# Antibody Fv design review: lipoprotein LpqN

The target was lipoprotein LpqN from an unclassified Brachybacterium.

Target sequence: MQLAVAQPRVDGRFRANVVVTVQRFGPEFTLEAARAGLEQRKASLPELEELGTGEIEIEGTTWIASEYGYTQPGRPTVVQAARYAVIDRGGVAADVLEIVGSCGAESADEEIETVRAIQDSLQLTLD

Starting heavy chain (HC) and light chain (LC), each numbered sequentially: VH: EVQLQQSGAELVKPGASVKLSCTASGFKLRYYLIHWVKQRPEQGLEWIGRIYADFGAIKYDPKFQGKATITADTSSNSAYLQLSSLTSEDTAVYYCSRISFKYRAHYWGQGTLVTVSA VL: DIQMTQSPSSLSASLGGKVTITCKASQDIFSRVAWYQHKPGKGPRLLIHYSKKLHPGIPSRFSGSGSGRDYSFSISNLEPEDIATYYCLQYFRSITFGGGTKLEIK

All structures and binding effects described here came from computation, and none was measured.

## Around the target's strands, loops and helices

The first variant changed HC Phe55 to Trp in CDR-H2, where the phenylalanine lay against target Gly52, Thr53, Ala65 and Ser66. Computed binding went down, and the starting design remained the template. The variant could not be placed reliably, perhaps because the larger ring did not fit against these strands.

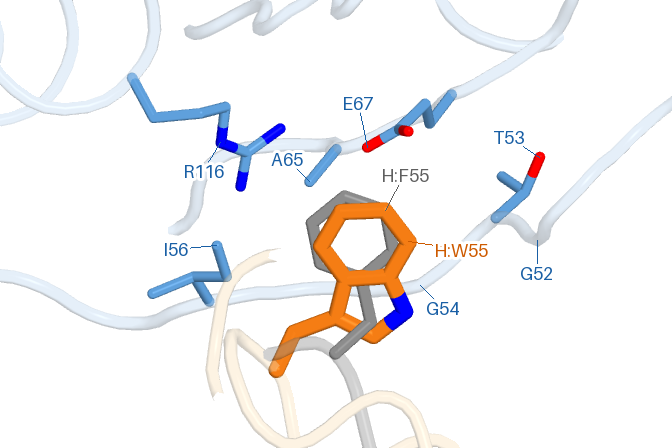
HC Phe55 to Trp, with the old side chain in gray, the new one in orange and target residues, including Gly52, Ala65 and Glu67, in blue. Throughout, dashed lines are the polar contacts of just the one model drawn; the text counts only contacts that most of the models share.

LC Arg32 to Gln altered a CDR-L1 residue that only grazed target Glu47 and Leu48. The mutation was expected to hurt and was dropped. No dependable pose emerged, but losing a positive charge near an acidic loop was a plausible cause.

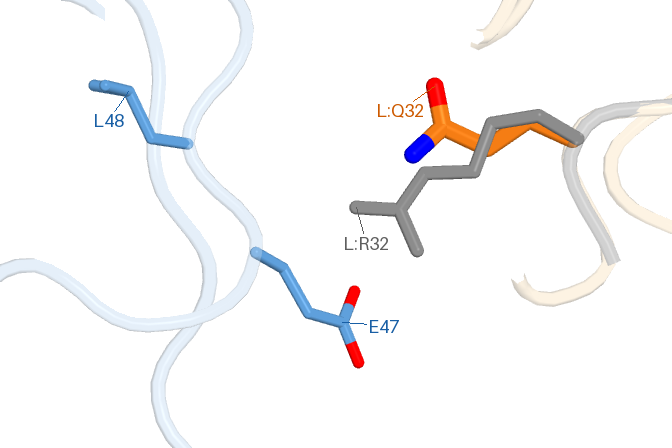
LC Arg32 to Gln, overlaid on the template's pose beside target Glu47 and Leu48.

Next came HC Tyr31 to Trp in CDR-H1. The tyrosine rested on target Glu113 and Arg116, hydrogen bonding to Asp120 and, through its backbone, to Arg116. The change was predicted to destabilize the complex and was not kept. Its pose was uncertain, though tryptophan may have been too bulky for this spot or unable to replace the bond to target Asp120.

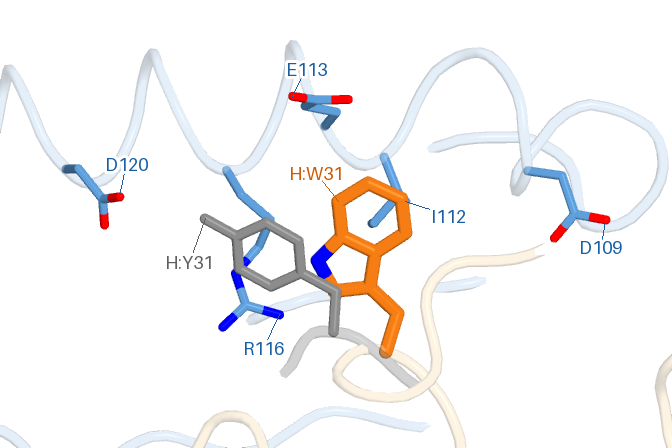
HC Tyr31 to Trp near target Glu113, Arg116 and Asp120.

In CDR-H3, HC Tyr103 to Leu replaced a residue that hydrogen bonded to target Glu67 and touched Ala108. Computed binding fell, so the tyrosine stayed. The new contacts could not be assigned with confidence. Leucine is shorter and has no hydroxyl, and either difference could have mattered.

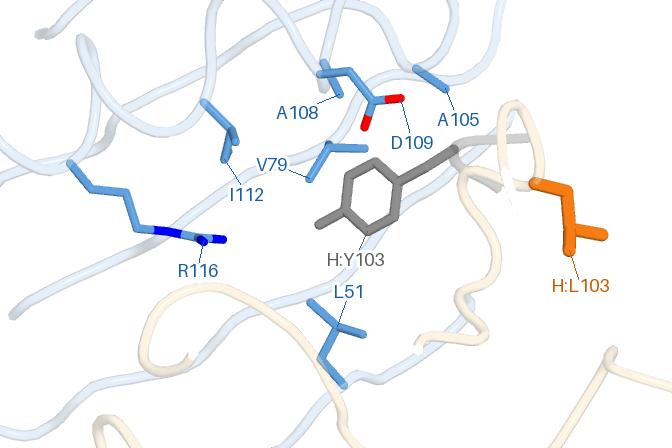
HC Tyr103 to Leu among target Leu51, Val79, Ala108 and Asp109.

The neighboring mutation, HC Lys102 to Ala, trimmed a side chain that lay along target Glu49 and Thr77. Computed binding went up, and this variant became the template. The alanine touched target Val79. Elsewhere, HC Arg30 gained a salt bridge to target Asp120, LC Arg32 gained one to target Glu47, and HC Tyr52 packed against target Glu67. The smaller residue may have let the surrounding loops settle closer.

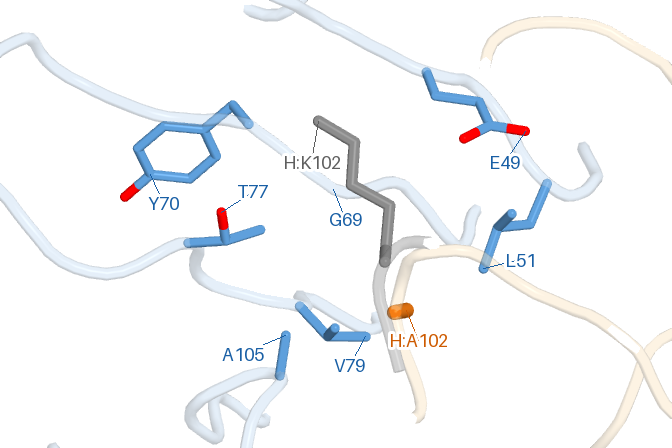
HC Lys102 to Ala with target Glu49, Thr77 and Val79.

LC Arg93 to Gln, in CDR-L3, removed a charge in slight contact with target Leu48 and Glu49. Computed binding held about level, and the template was retained. Glutamine brushed the same residues, suggesting that this charge contributed little.

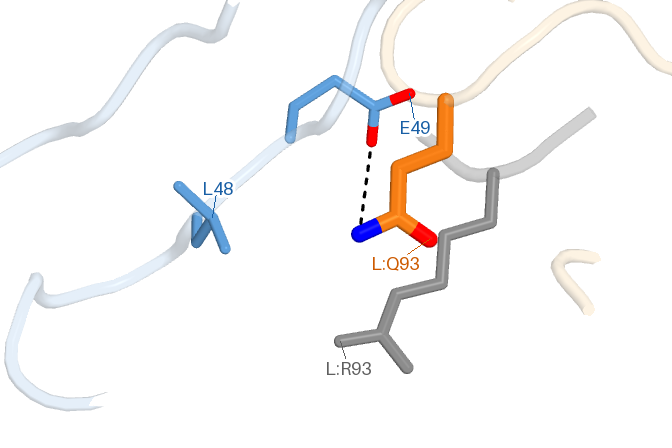
LC Arg93 to Gln beside target Leu48 and Glu49.

## CDR-H2 near target Arg83 and Arg116

HC Asp54 to Tyr replaced an acid that formed salt bridges with target Arg83 and Arg116. The mutation was predicted to stabilize the complex and joined HC Ala102 in the template. The tyrosine packed against target Ile56 and hydrogen bonded to Arg83, while target Glu49 gained a salt bridge from LC Arg32 and packing from LC Phe92. Covering a hydrophobic residue while keeping a polar link probably helped outweigh the lost charge pairing.

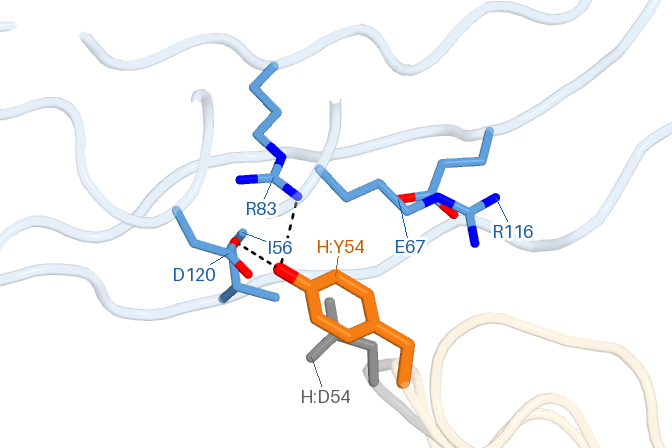
HC Asp54 to Tyr with target Ile56, Arg83 and Arg116.

HC Tyr52 to Gln changed a residue that lay on target Leu51 and Gly52 and hydrogen bonded to Glu67 and Arg116. Computed binding dropped sharply, and the variant was set aside. It gave no trustworthy pose. Glutamine can also make hydrogen bonds, so the loss of hydrophobic bulk seemed the likelier cause.

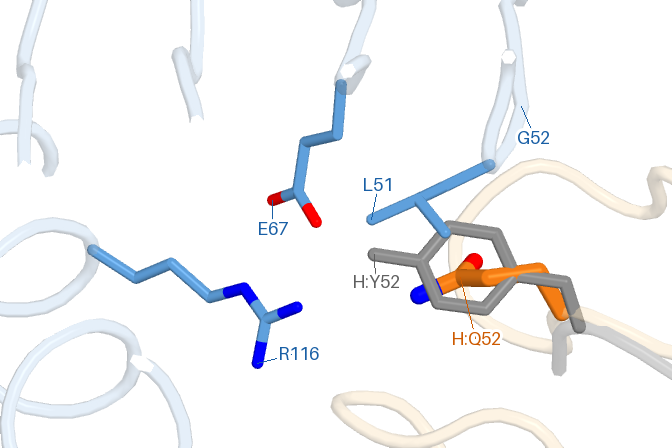
HC Tyr52 to Gln near target Leu51, Gly52, Glu67 and Arg116.

## CDR-H1 and CDR-L1 at the acidic patches

HC Tyr32 to Phe took the hydroxyl off a ring that, in this template, only skimmed target Asp109, Ile112 and Glu113. It was expected neither to help nor to hurt and was not adopted. Phenylalanine stayed in faint contact with target Asp109, and HC Arg104 lost its salt bridge to target Glu110. The hydroxyl appeared dispensable here.

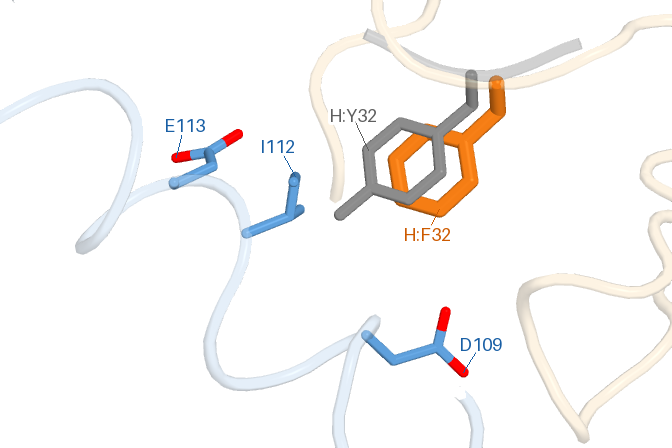
HC Tyr32 to Phe beside target Asp109, Ile112 and Glu113.

LC Arg32 to Asn revisited an arginine that by now formed salt bridges with target Glu47 and Glu49 and hydrogen bonds with Thr71 and Thr77. Computed binding declined, leaving the template unchanged. Asparagine made no lasting contact, and packing was lost between LC Phe92 and target Glu49 and between HC Tyr103 and target Ala108. New contacts, including a salt bridge from LC Arg93 to target Glu49, did not compensate. Together with the glutamine variant, this suggested a need for arginine's charge and reach.

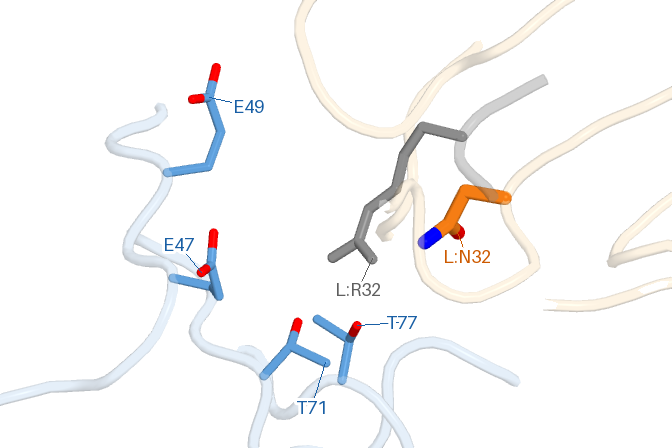
LC Arg32 to Asn with target Glu47, Glu49, Thr71 and Thr77.

## CDR-H2, CDR-H3 and CDR-L3

HC Leu was then tried in CDR-H2, with HC Phe55 to Leu replacing a ring that covered target Gly52, Thr53, Gly54, Ala65 and Glu67. Computed binding rose, and the mutation entered the template. Leucine kept contact with target Gly52, Ala65 and Glu67. HC Arg50 gained a hydrogen bond to the backbone of target Glu50, and HC Phe101 came to rest on target Val79 and Ala105. Meanwhile HC Arg98 lost its salt bridge to target Asp109, and HC Tyr103 lost its packing on target Ala108 and Asp109. Given the tryptophan result, a compact hydrophobic residue probably seated the Fv better on these strands.

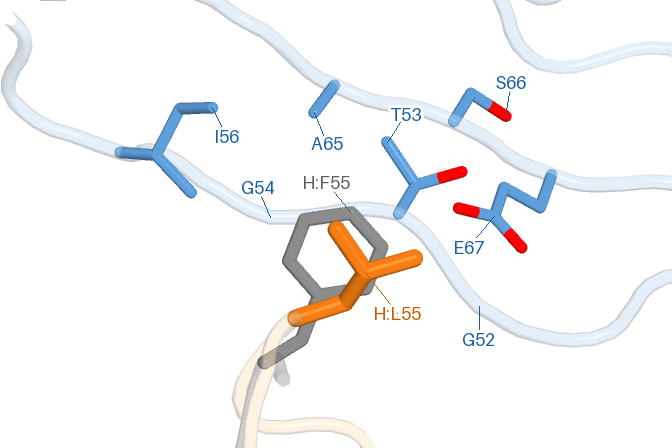
HC Phe55 to Leu near target Gly52, Thr53, Ala65 and Glu67.

HC Ser100 to Gly removed a small CDR-H3 side chain that barely reached target Asp109. With computed binding essentially unchanged, the serine stayed. Glycine kept the same marginal contact, HC Tyr32 gained packing on target Glu113, and HC Arg104 lost a salt bridge to target Asp109. The serine side chain seemed to add little.

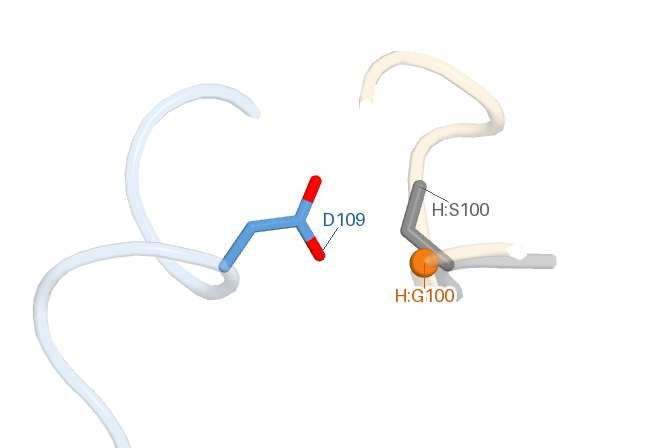
HC Ser100 to Gly beside target Asp109.

LC Phe92 to Tyr added a hydroxyl to a CDR-L3 ring resting on target Glu47 and Glu49. This was predicted to destabilize the complex and was not carried forward. Tyrosine only grazed those glutamates. Although HC Tyr54 gained contact with target Arg116, it left Ile56; HC Ala102 also parted from target Ala105, and HC Arg104 lost its bridge to target Asp109. The hydroxyl may have fitted poorly and disturbed the wider interface.

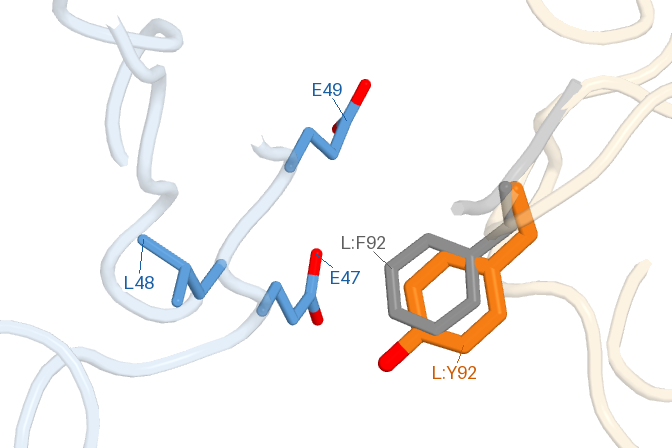
LC Phe92 to Tyr with target Glu47, Leu48 and Glu49.

HC Tyr52 to Gly removed the CDR-H2 side chain that now packed against target Leu51 and Glu67 and still hydrogen bonded to Glu67 and Arg116. The mutation was expected to hurt badly, and the template stood. Glycine made no stable contact and the pose shifted, separating HC Tyr54 from target Ile56 and HC Phe101 from target Glu49 and Gly69. Bulk at this position likely helped hold the Fv in place.

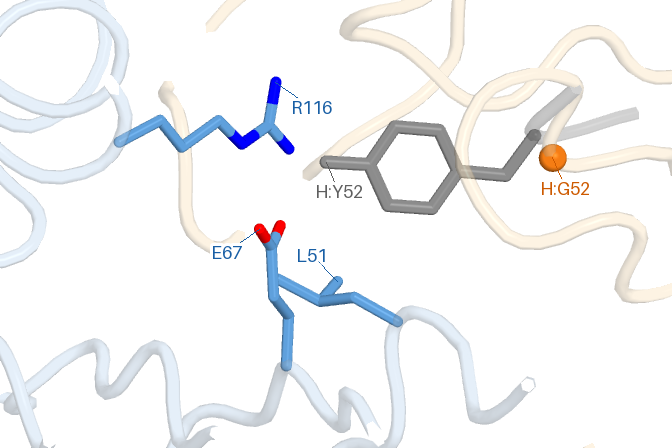
HC Tyr52 to Gly near target Leu51, Glu67 and Arg116.

HC Tyr52 to Leu exchanged the same tyrosine, with the same contacts, for an aliphatic residue. Computed binding scarcely moved, so tyrosine was retained. Leucine packed against target Glu67, and HC Tyr54 switched its hydrogen bond from target Arg83 to Glu67. HC Ala57 also met target Gly52, and HC Tyr32 packed against target Glu113. Set beside glutamine and glycine, this suggested that hydrophobic filling mattered more than the hydroxyl, with a neighbor taking over part of the polar role.

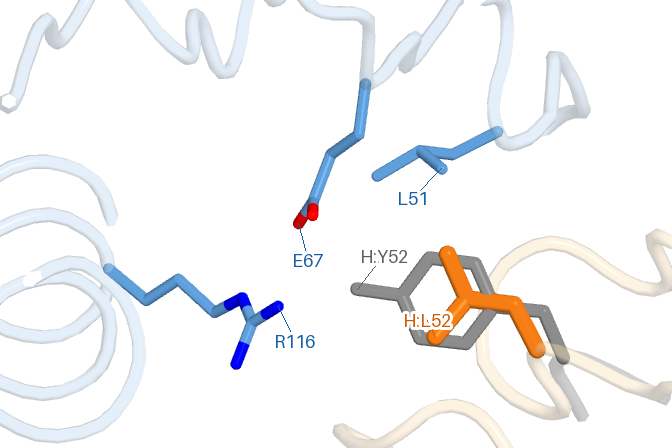
HC Tyr52 to Leu near target Leu51, Glu67 and Arg116.

HC Ala105 to Arg put a positive charge at a CDR-H3 position that lightly touched target Asp109. It was predicted neither to stabilize nor to destabilize the complex and was left out. Arginine still only brushed the aspartate, perhaps lacking the geometry for a salt bridge. Contacts elsewhere were both gained and lost, with no clear net effect.

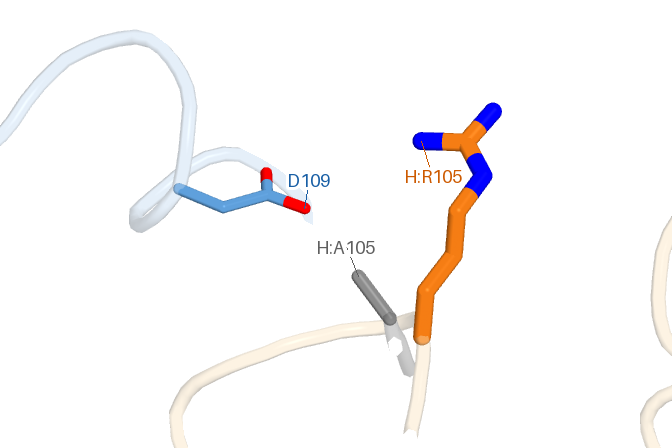
HC Ala105 to Arg beside target Asp109.

## The interface as a whole

The best design combined HC Lys102 to Ala, HC Asp54 to Tyr and HC Phe55 to Leu. Its computed binding was far above that of the starting design, and its interface was predicted with confidence.

Final sequences: VH: EVQLQQSGAELVKPGASVKLSCTASGFKLRYYLIHWVKQRPEQGLEWIGRIYAYLGAIKYDPKFQGKATITADTSSNSAYLQLSSLTSEDTAVYYCSRISFAYRAHYWGQGTLVTVSA VL: DIQMTQSPSSLSASLGGKVTITCKASQDIFSRVAWYQHKPGKGPRLLIHYSKKLHPGIPSRFSGSGSGRDYSFSISNLEPEDIATYYCLQYFRSITFGGGTKLEIK

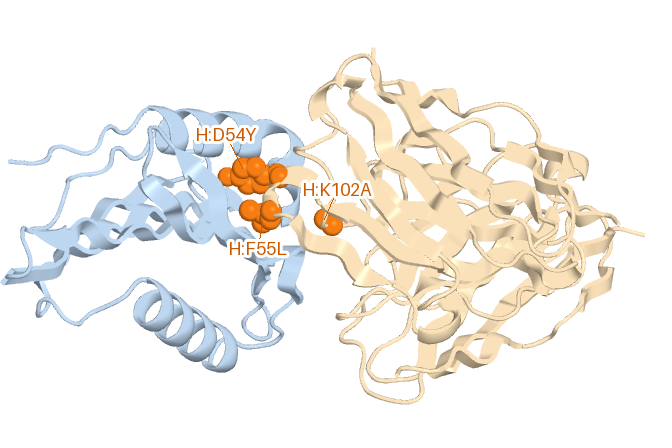
The final complex, with the target in pale blue, the binder in pale orange and the mutated side chains as orange spheres.

Against the target's strands, the predictions favored well-sized hydrophobic residues in CDR-H2. HC position 52 accepted Tyr or Leu, position 54 preferred Tyr to Asp beside target Ile56 and Arg83, and position 55 preferred Leu to larger rings. In CDR-H3, a small residue was favored at HC 102 and Tyr over Leu at HC 103. HC Tyr31 was preferred to Trp beside target Arg116.

At target Glu47 and Glu49, the predictions favored a long, positive side chain at LC 32 and a plain phenyl ring at LC 92. The modelled interface also included residues that were never varied, notably HC Phe101 on target Leu51, Val79 and Ala105, HC Arg104 paired with target Asp109 and Glu110, and LC Lys53 paired with target Glu106.

Mutations at the lightly engaged LC 93, HC 32, HC 100 and HC 105 left computed binding about the same. The predictions argued against Trp at HC 31 or 55, neutral amides at LC 32, Tyr at LC 92 and, most strongly, Gln or Gly at HC 52.